The target was the C-terminal knotted domain of ketol-acid reductoisomerase (KARI) from Ignisphaera aggregans.

Target sequence: TFKEETETDLFGEQVILVGGIMELIKASFETLVEEGYQPEVAYFETVNELKLIVDLIYEKGLTGMLRAVSDTAKYGGITVGKFIIDKSVRDKMKIVLERIRSGEFAREWIKEYERGMPTVFKELSELEGSTIETVGRKLREMMFRG

Starting minibinder sequence: GPHEIGDALHAALIEALKEEFGVEDFADNDEEAAAQVDYLKRRMAQIALLTPLFASRSRSSGDPEEAERSREVAGSFESLLVASYNEARRVLQ

In silico complex, binder last:
Amino acid sequence: TFKEETETDLFGEQVILVGGIMELIKASFETLVEEGYQPEVAYFETVNELKLIVDLIYEKGLTGMLRAVSDTAKYGGITVGKFIIDKSVRDKMKIVLERIRSGEFAREWIKEYERGMPTVFKELSELEGSTIETVGRKLREMMFRG
Amino acid sequence: GPHEIGDALHAALIEALKEEFGVEDFADNDEEAAAQVDYLKRRMAQIALLTPLFASRSRSSGDPEEAERSREVAGSFESLLVASYNEARRVLQ
Repeated sequence: TFKEETETDLFGEQVILVGGIMELIKASFETLVEEGYQPEVAYFETVNELKLIVDLIYEKGLTGMLRAVSDTAKYGGITVGKFIIDKSVRDKMKIVLERIRSGEFAREWIKEYERGMPTVFKELSELEGSTIETVGRKLREMMFRG
Repeated sequence: GPHEIGDALHAALIEALKEEFGVEDFADNDEEAAAQVDYLKRRMAQIALLTPLFASRSRSSGDPEEAERSREVAGSFESLLVASYNEARRVLQ
């Protein structure tokens, strides 16, 4: 139904396609840089290589992607992934879905929009000045504009 | 351009694998090994694109700190490229 399509669209973009993936990328990159790794390598491993993994998932599914990575990556990915994305994350996802179903998110969004989107513009401004975006612009400039 | 430099480096690594193991297609009797090598070839292509860009910047920068830092980053990507190449060799063994 139209309702189900709207709810799944909002849920997917919030928990994975926009929100979840962005926060996971940021957390991963920031952890590596804070621990002293080179920002360019950290960016490559947490952002650039993600495209390759997503392409494999698109082409071959989760099973096919898992078969394509090294045995060390299979084991590390399976065990660490479950540690990071544990029951508490799933509990939070249920809360997110209920906020969507109940209209609470829609009311919050209307209020945000009517105020001129201060939350959105604050995040965009902070992100633009962040290390991850500074490094990303440098790499993209080198790769695509000479 | 950068893609052409990266493509040439990537092609050289693929040719080295072909020379050592005598085949381009390693897969017909071991689908998992074929998938692993395909993944590693894609990873090598991405690393090969970036490595010469940082090496070039280390030589062309007028800022000594930027030049040194670019040299260090190029070295790190070279190490990642070698590691990926050696993993492909292990899978093909």

All structures and effects on binding described here were computed, not measured in an experiment.

## Round 1

The binder received three replacements: Ala35 to Asp, Ile47 to Leu and Arg69 to Ser. Ala35 had rested on target Ala68 and Ile47 on target Phe44, while Arg69 formed a salt bridge with target Glu40.

The variant was predicted to bind worse, so the starting design remained the incumbent. Asp35 paired with target Lys60 and Leu47 still met Phe44, but Ser69 made no lasting contact. Losing the bridge to Glu40 may have outweighed the new one.

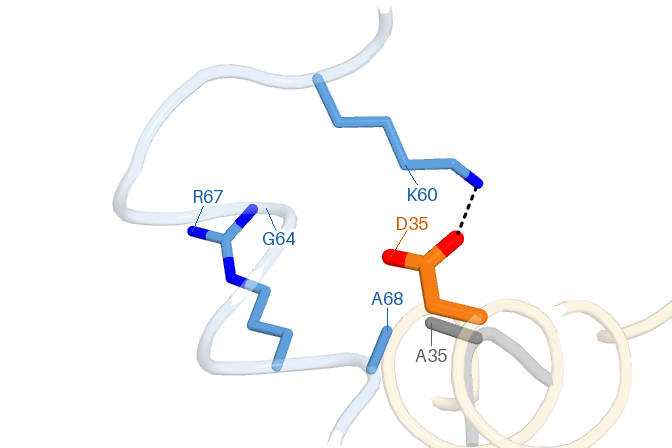
Ala35 to Asp near target Lys60 and Ala68, with the old side chain gray, the new one orange and target residues blue. Here and below, any dashes link polar atoms that lie close in one sampled model; the text counts only contacts that most of the models share.

## Round 2

Binder Arg69, the partner of target Glu40, went to Val, and Leu80, which grazed target Val41 and Glu45, went to Tyr.

This design came out far behind in the prediction and could not be placed reliably on the target. Either the missing salt bridge or crowding by the tyrosine ring could have been responsible.

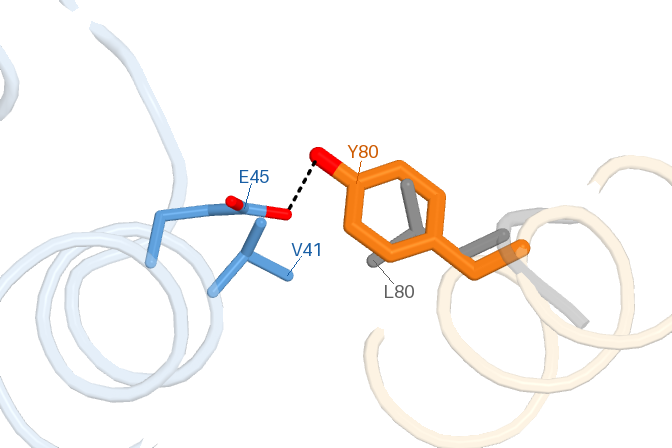
Leu80 to Tyr beside target Val41 and Glu45.

## Round 3

The binder's third helix took Arg69 to Ser, Val73 to Ile and Ser76 to Ala. The first two positions had contacted target Glu40, and Ser76 had hydrogen-bonded to target Gln38.

By the model, binding became less likely. Ile73 lay against target Gln38 and Glu40, but the salt bridge and hydrogen bond were gone. Extra packing was apparently a poor exchange for polar interactions.

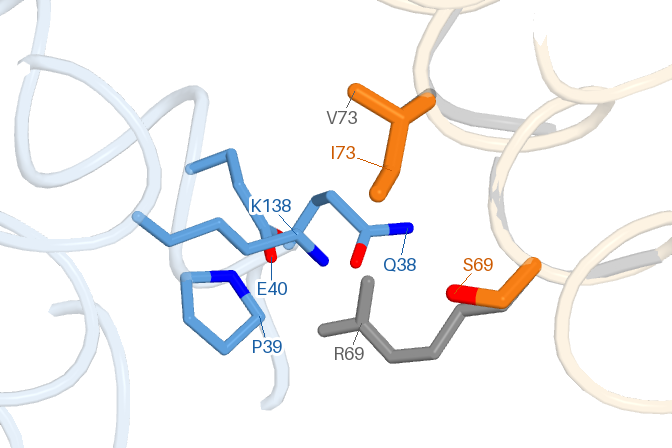
Val73 to Ile and Arg69 to Ser near target Gln38, Glu40 and Lys138.

## Round 4

The replacements were Tyr39 to His, Arg42 to Lys and Arg69 to Tyr. Binder Tyr39 had hydrogen-bonded to target Glu49 and touched target Leu52, Leu56 and Ala68. The two arginines had paired with target Glu59 and Glu40, respectively.

Predicted binding was about unchanged, and the incumbent stayed. His39 kept the hydrogen bond, Lys42 touched Leu52 without the salt bridge, and Tyr69 hydrogen-bonded to Glu40. Each new residue plausibly preserved enough of its predecessor's role.

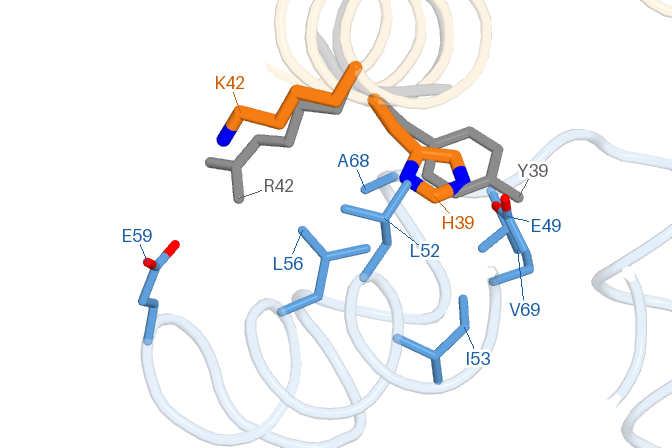
Tyr39 to His and Arg42 to Lys among target Glu49, Leu52, Leu56 and Glu59.

## Round 5

This round combined Glu32 to Asp, Arg42 to Met and Phe77 to Leu. Binder Glu32 and Arg42 had formed salt bridges with target Lys74 and Glu59, and Phe77 had covered target Glu40, Val41 and Phe44.

The design was predicted to bind far worse, and no dependable bound arrangement emerged. A shorter acid, a lost charge and a missing ring were all possible causes.

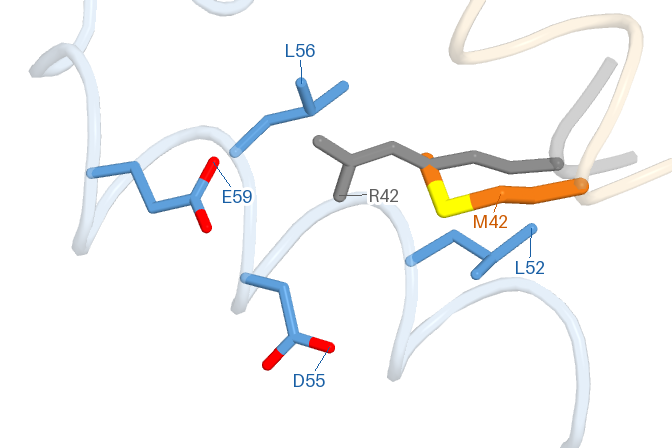
Arg42 to Met near target Leu52, Asp55 and Glu59.

## Round 6

The binder was altered by Gln36 to Ala, Ile47 to Tyr and Phe54 to Ser. Gln36 had hydrogen-bonded to the backbone of target Val69, Ile47 had met target Phe44, and Phe54 had lain against target Glu40, Leu139 and Met142.

The prediction put this variant far behind, with its position on the target uncertain. Removing the Phe54 ring probably cost hydrophobic packing, although the other replacements may have contributed.

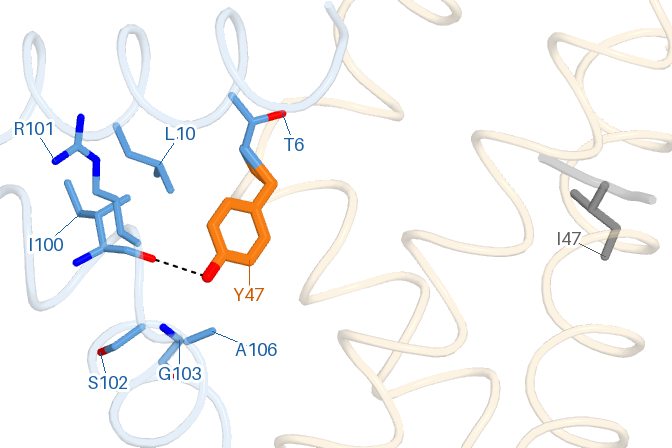
Ile47 to Tyr, with the old binder overlaid on the new pose, near target Thr6, Leu10, Ile100 and Arg101.

## Round 7

Ala35 to Val and Val73 to Arg enlarged binder residues that had touched target Ala68 and Glu40, respectively.

The result was less likely to bind, by the model. Val35 reached target Lys60, and Arg73 bridged to Glu40 but approached the positive target Lys138. Binder Glu32 also lost its bridge to target Lys74. That loss and the repulsion may have outweighed the gains.

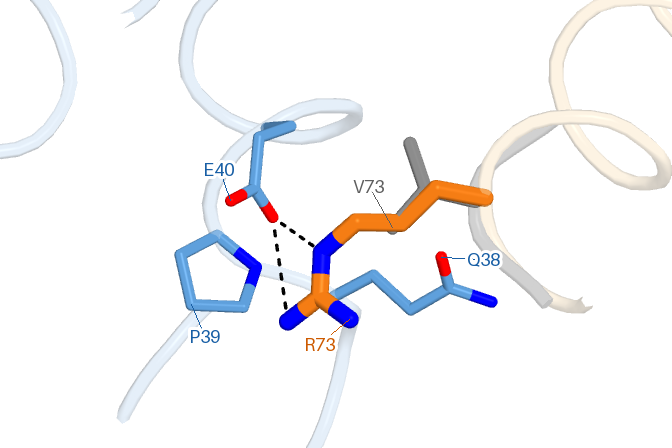
Val73 to Arg beside target Gln38, Pro39 and Glu40.

## Round 8

Ala35 to Asp was combined with Glu72 to Arg and Phe77 to Leu. Binder Ala35 had touched target Ala68, Glu72 had brushed target Gln38, and Phe77 had spanned target Glu40, Val41 and Phe44.

The combination came out behind in the prediction. Asp35 again paired with target Lys60, but the bridge from binder Glu32 to target Lys74 disappeared. Arg72 stayed peripheral and Leu77 scarcely reached Phe44, suggesting that leucine could not fill the ring's place.

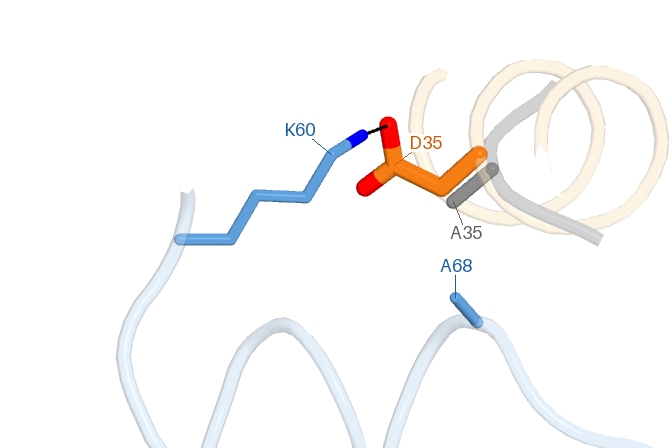
Ala35 to Asp with target Lys60 and Ala68.

## Round 9

The binder took Arg43 to Tyr and Val73 to Tyr. Arg43 had formed salt bridges with target Glu45 and Glu49, and Val73 had sat against target Glu40.

Predicted binding was far worse, and the model found no convincing complex. Tyrosine cannot balance neighboring acids as arginine does, and it may also have been too bulky at position 73.

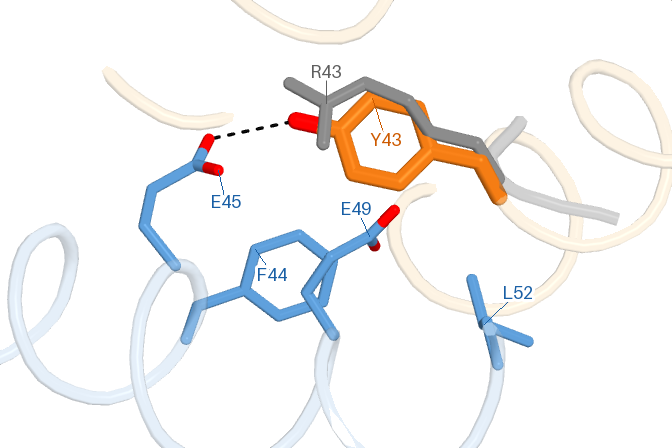
Arg43 to Tyr near target Phe44, Glu45 and Glu49.

## Round 10

The replacements were Pro2 to Tyr, Ala35 to Asn and Phe54 to Ile. Binder Pro2 had no consistent partner, Ala35 had touched target Ala68, and Phe54 had covered target Glu40, Leu139 and Met142.

This variant was predicted to bind worse. Its placement was too uncertain to read contacts, but branched isoleucine may have been a poor substitute for a broad, flat ring.

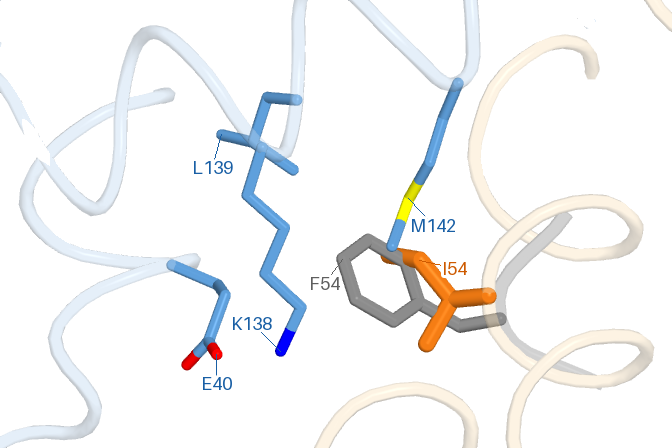
Phe54 to Ile among target Glu40, Lys138, Leu139 and Met142.

## Round 11

Ala35 to Tyr accompanied Arg42 to Leu. The binder's alanine had met target Ala68, while its arginine had lain on target Leu52 and paired with target Glu59.

The model made binding far less likely and gave no trustworthy pose. A large ring might not fit at position 35, and leucine offered no charge to the acidic surface near position 42.

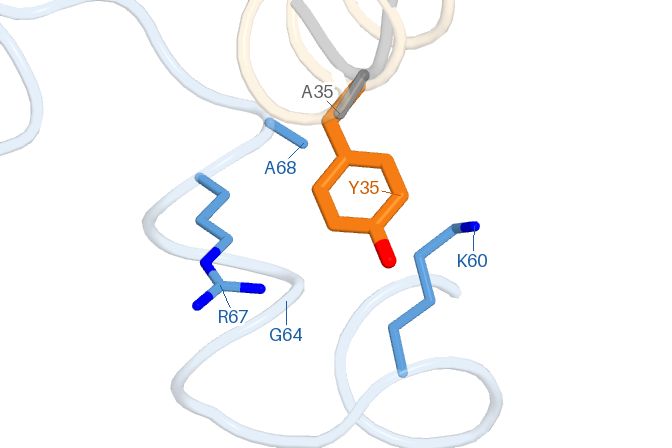
Ala35 to Tyr near target Lys60, Gly64, Arg67 and Ala68.

## Round 12

Tyr39 to His was paired with Arg57 to Leu. Binder Tyr39 had hydrogen-bonded to target Glu49, and Arg57 had rested on target Met142, near the like charge of target Lys138.

The pair fell behind the incumbent in the prediction. His39 lacked the hydrogen bond this time, Leu57 only skimmed Met142, and binder Arg42 lost its bridge to target Glu59. These losses may have exceeded any relief from repulsion.

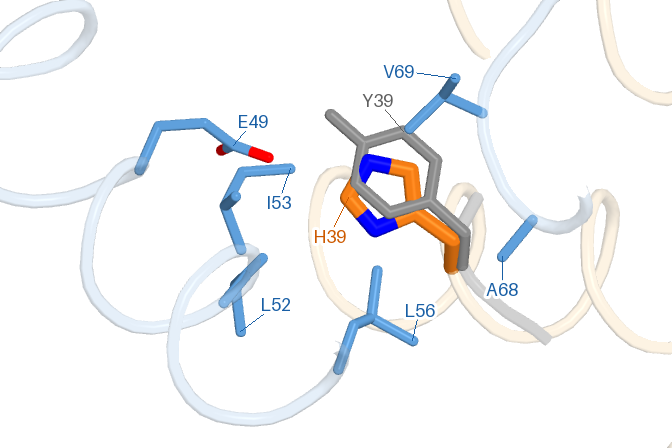
Tyr39 to His beside target Glu49, Leu52 and Leu56.

## Round 13

The binder received Val37 to Ile and Ser76 to Thr. Val37 had made no regular contact with the target, whereas Ser76 had hydrogen-bonded to target Gln38.

The design was predicted to bind slightly better and became the incumbent, carrying both replacements. Thr76 kept the hydrogen bond and added packing against target Val41, while Ile37 remained outside the interface. Either that packing or an indirect effect of Ile37 could have supplied the small gain.

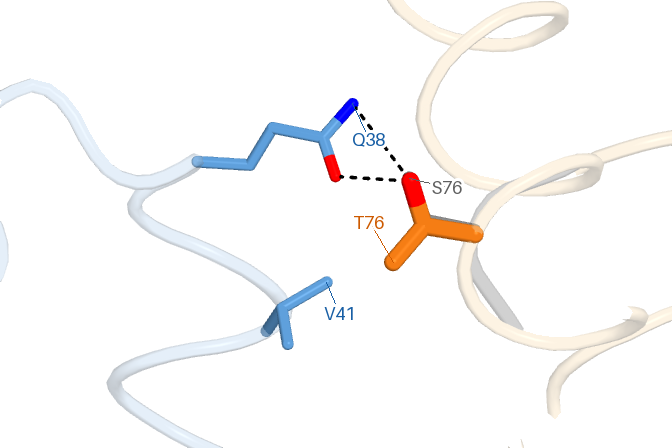
Ser76 to Thr with target Gln38 and Val41.

## Round 14

Arg57 to Met and Val73 to Tyr were applied to the new incumbent. There, binder Arg57 had touched target Lys138 and Met142, and Val73 had touched target Gln38 and Glu40.

The variant trailed far behind in the prediction, without a well-defined binding mode. Tyr73 was shared with round 9, which strengthened the suspicion of crowding without isolating it.

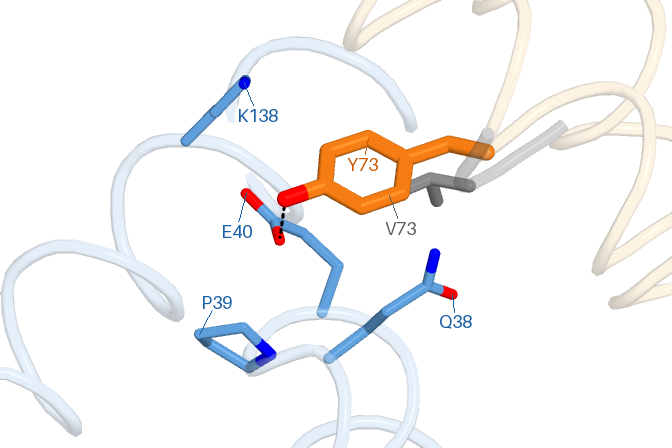
Val73 to Tyr near target Gln38, Glu40 and Lys138.

## Round 15

This round joined Arg42 to Phe with Leu80 to Val. Binder Arg42 had engaged target Leu52 and Glu59, while Leu80 had made only glancing contact with target Val41 and Glu45.

Binding was far less likely, by the model, and no reliable complex formed. As in rounds 5 and 11, a nonpolar residue at position 42 may have suited the nearby acids poorly.

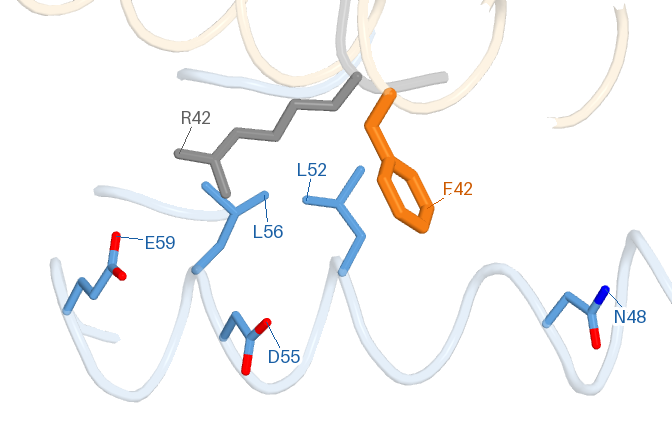
Arg42 to Phe among target Leu52, Asp55 and Glu59.

## Round 16

The replacements were Ile47 to Leu, Arg57 to Leu and Thr76 to Ser. Binder Ile47 had contacted target Phe44, Arg57 had met target Lys138 and Met142, and Thr76 had engaged target Gln38 and Val41.

This design came out slightly ahead in the prediction, and all three replacements joined Ile37 in the incumbent. Leu47 retained Phe44, Leu57 lay on Met142, and Ser76 kept the bond to Gln38. Binder Phe54 and Phe77 gained contacts with target Lys138 and Glu40, respectively. Removing a positive charge near Lys138 may have helped, but both leucines had appeared in losing designs, so any benefit was small or depended on context.

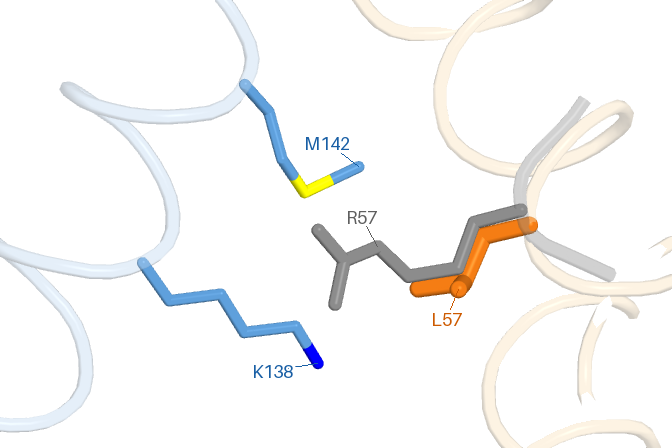
Arg57 to Leu beside target Lys138 and Met142.

## Round 17

Glu72 to Gln and Ser76 to Thr changed the binder near target Gln38, which Glu72 had brushed and Ser76 had hydrogen-bonded.

The variant was predicted to bind far worse. Gln72 made a hydrogen bond to Gln38 involving the backbone, and Thr76 made the same contacts as in round 13. Farther away, binder His3 lost hydrogen bonds to the backbone of target Met142 and Met143, and binder Leu53 left Met143. The contacts at the replaced positions did not explain so large a drop.

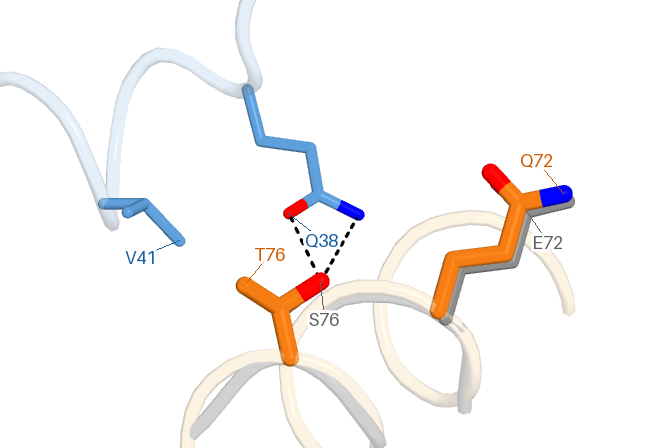
Ser76 to Thr and Glu72 to Gln near target Gln38 and Val41.

## Round 18

The binder took Gln46 to Asn and Phe54 to Glu. Gln46 had touched target Phe44, and Phe54 had nestled among target Glu40, Lys138, Leu139 and Met142.

The prediction left this pair far behind. Asn46 kept Phe44 and hydrogen-bonded to target Glu49, but binder Tyr39 and His3 lost their hydrogen bonds, and Glu54 found no stable partner. Putting an acid in place of a ring, beside hydrophobic residues and Glu40, was probably the main cost.

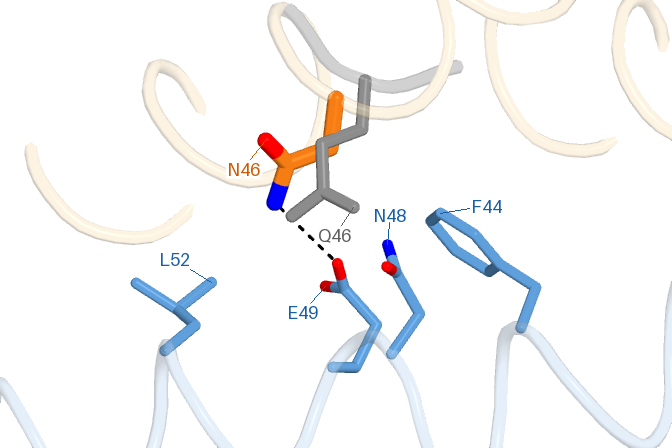
Gln46 to Asn near target Phe44, Asn48 and Glu49.

## Round 19

Arg42 to Lys was combined with Ser79 to Ala. Binder Arg42 had lain on target Leu52 and bridged to target Glu59, while Ser79 had no persistent target contact.

The design was predicted to bind better, and both replacements were kept. Lys42 retained Leu52 without the bridge, Ala79 stayed off the interface, and binder Tyr39 gained contact with target Ile53. Lysine preserved the positive charge and alanine may have steadied its helix, but their contributions could not be separated.

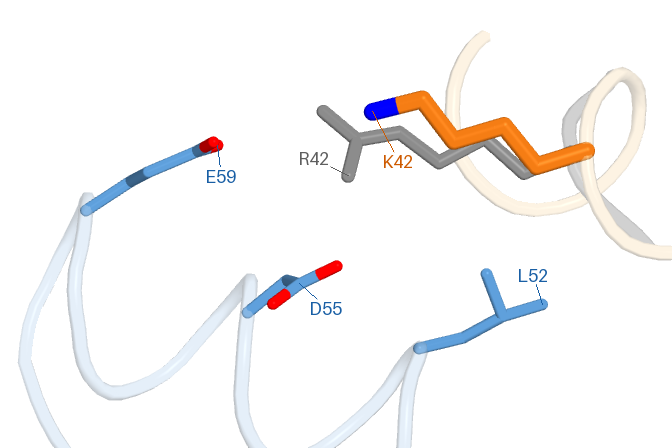
Arg42 to Lys beside target Leu52, Asp55 and Glu59.

## What the target favored

The best design carried Val37 to Ile, Arg42 to Lys, Ile47 to Leu, Arg57 to Leu and Ser79 to Ala. It was predicted to bind far better than the starting design, with moderate confidence in the modelled interface.

Final sequence: GPHEIGDALHAALIEALKEEFGVEDFADNDEEAAAQIDYLKKRMAQLALLTPLFASLSRSSGDPEEAERSREVAGSFEALLVASYNEARRVLQ

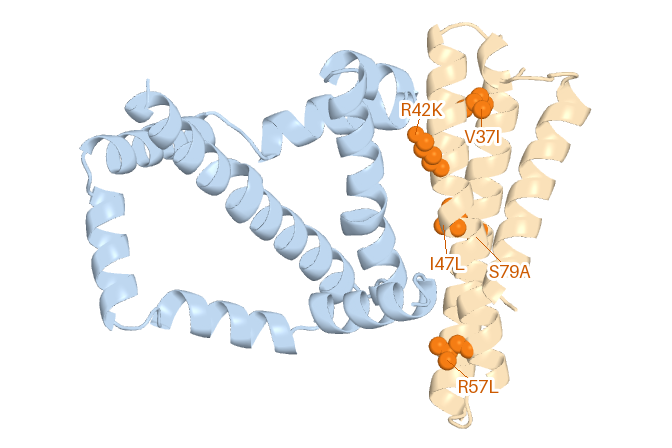
The final complex, with the target pale blue, the binder pale orange and side chains that differ from the start as orange spheres.

The predictions favored a hydrophobic face on the binder's second and third helices. Leucines at 47, 49, 50, 53 and 57 together covered target Phe44, Met142 and Met143. Phenylalanine appeared best at binder position 54, against target Leu139 and Met142, and at 77, against target Val41 and Phe44.

Around this face, the favored design supplied polar partners. Binder Arg43 paired with target Glu45 and Glu49, and binder Glu32 with target Lys74. Hydrogen bonds linked binder Tyr39 and Gln46 to target Glu49, binder Ser76 to target Gln38, and binder His3 and Gln36 to the target backbone. The predictions also leaned toward a positive residue at binder position 42, one able to bond with target Glu40 at 69, and compact side chains at 35 and 73.

Designs fared worse in the predictions when they removed either phenylalanine, made position 42 nonpolar, enlarged 35 or 73, or cut 69 down to Ser or Val, and new salt bridges did not rescue them. Because every round combined replacements, these preferences remain inferences from recurring patterns.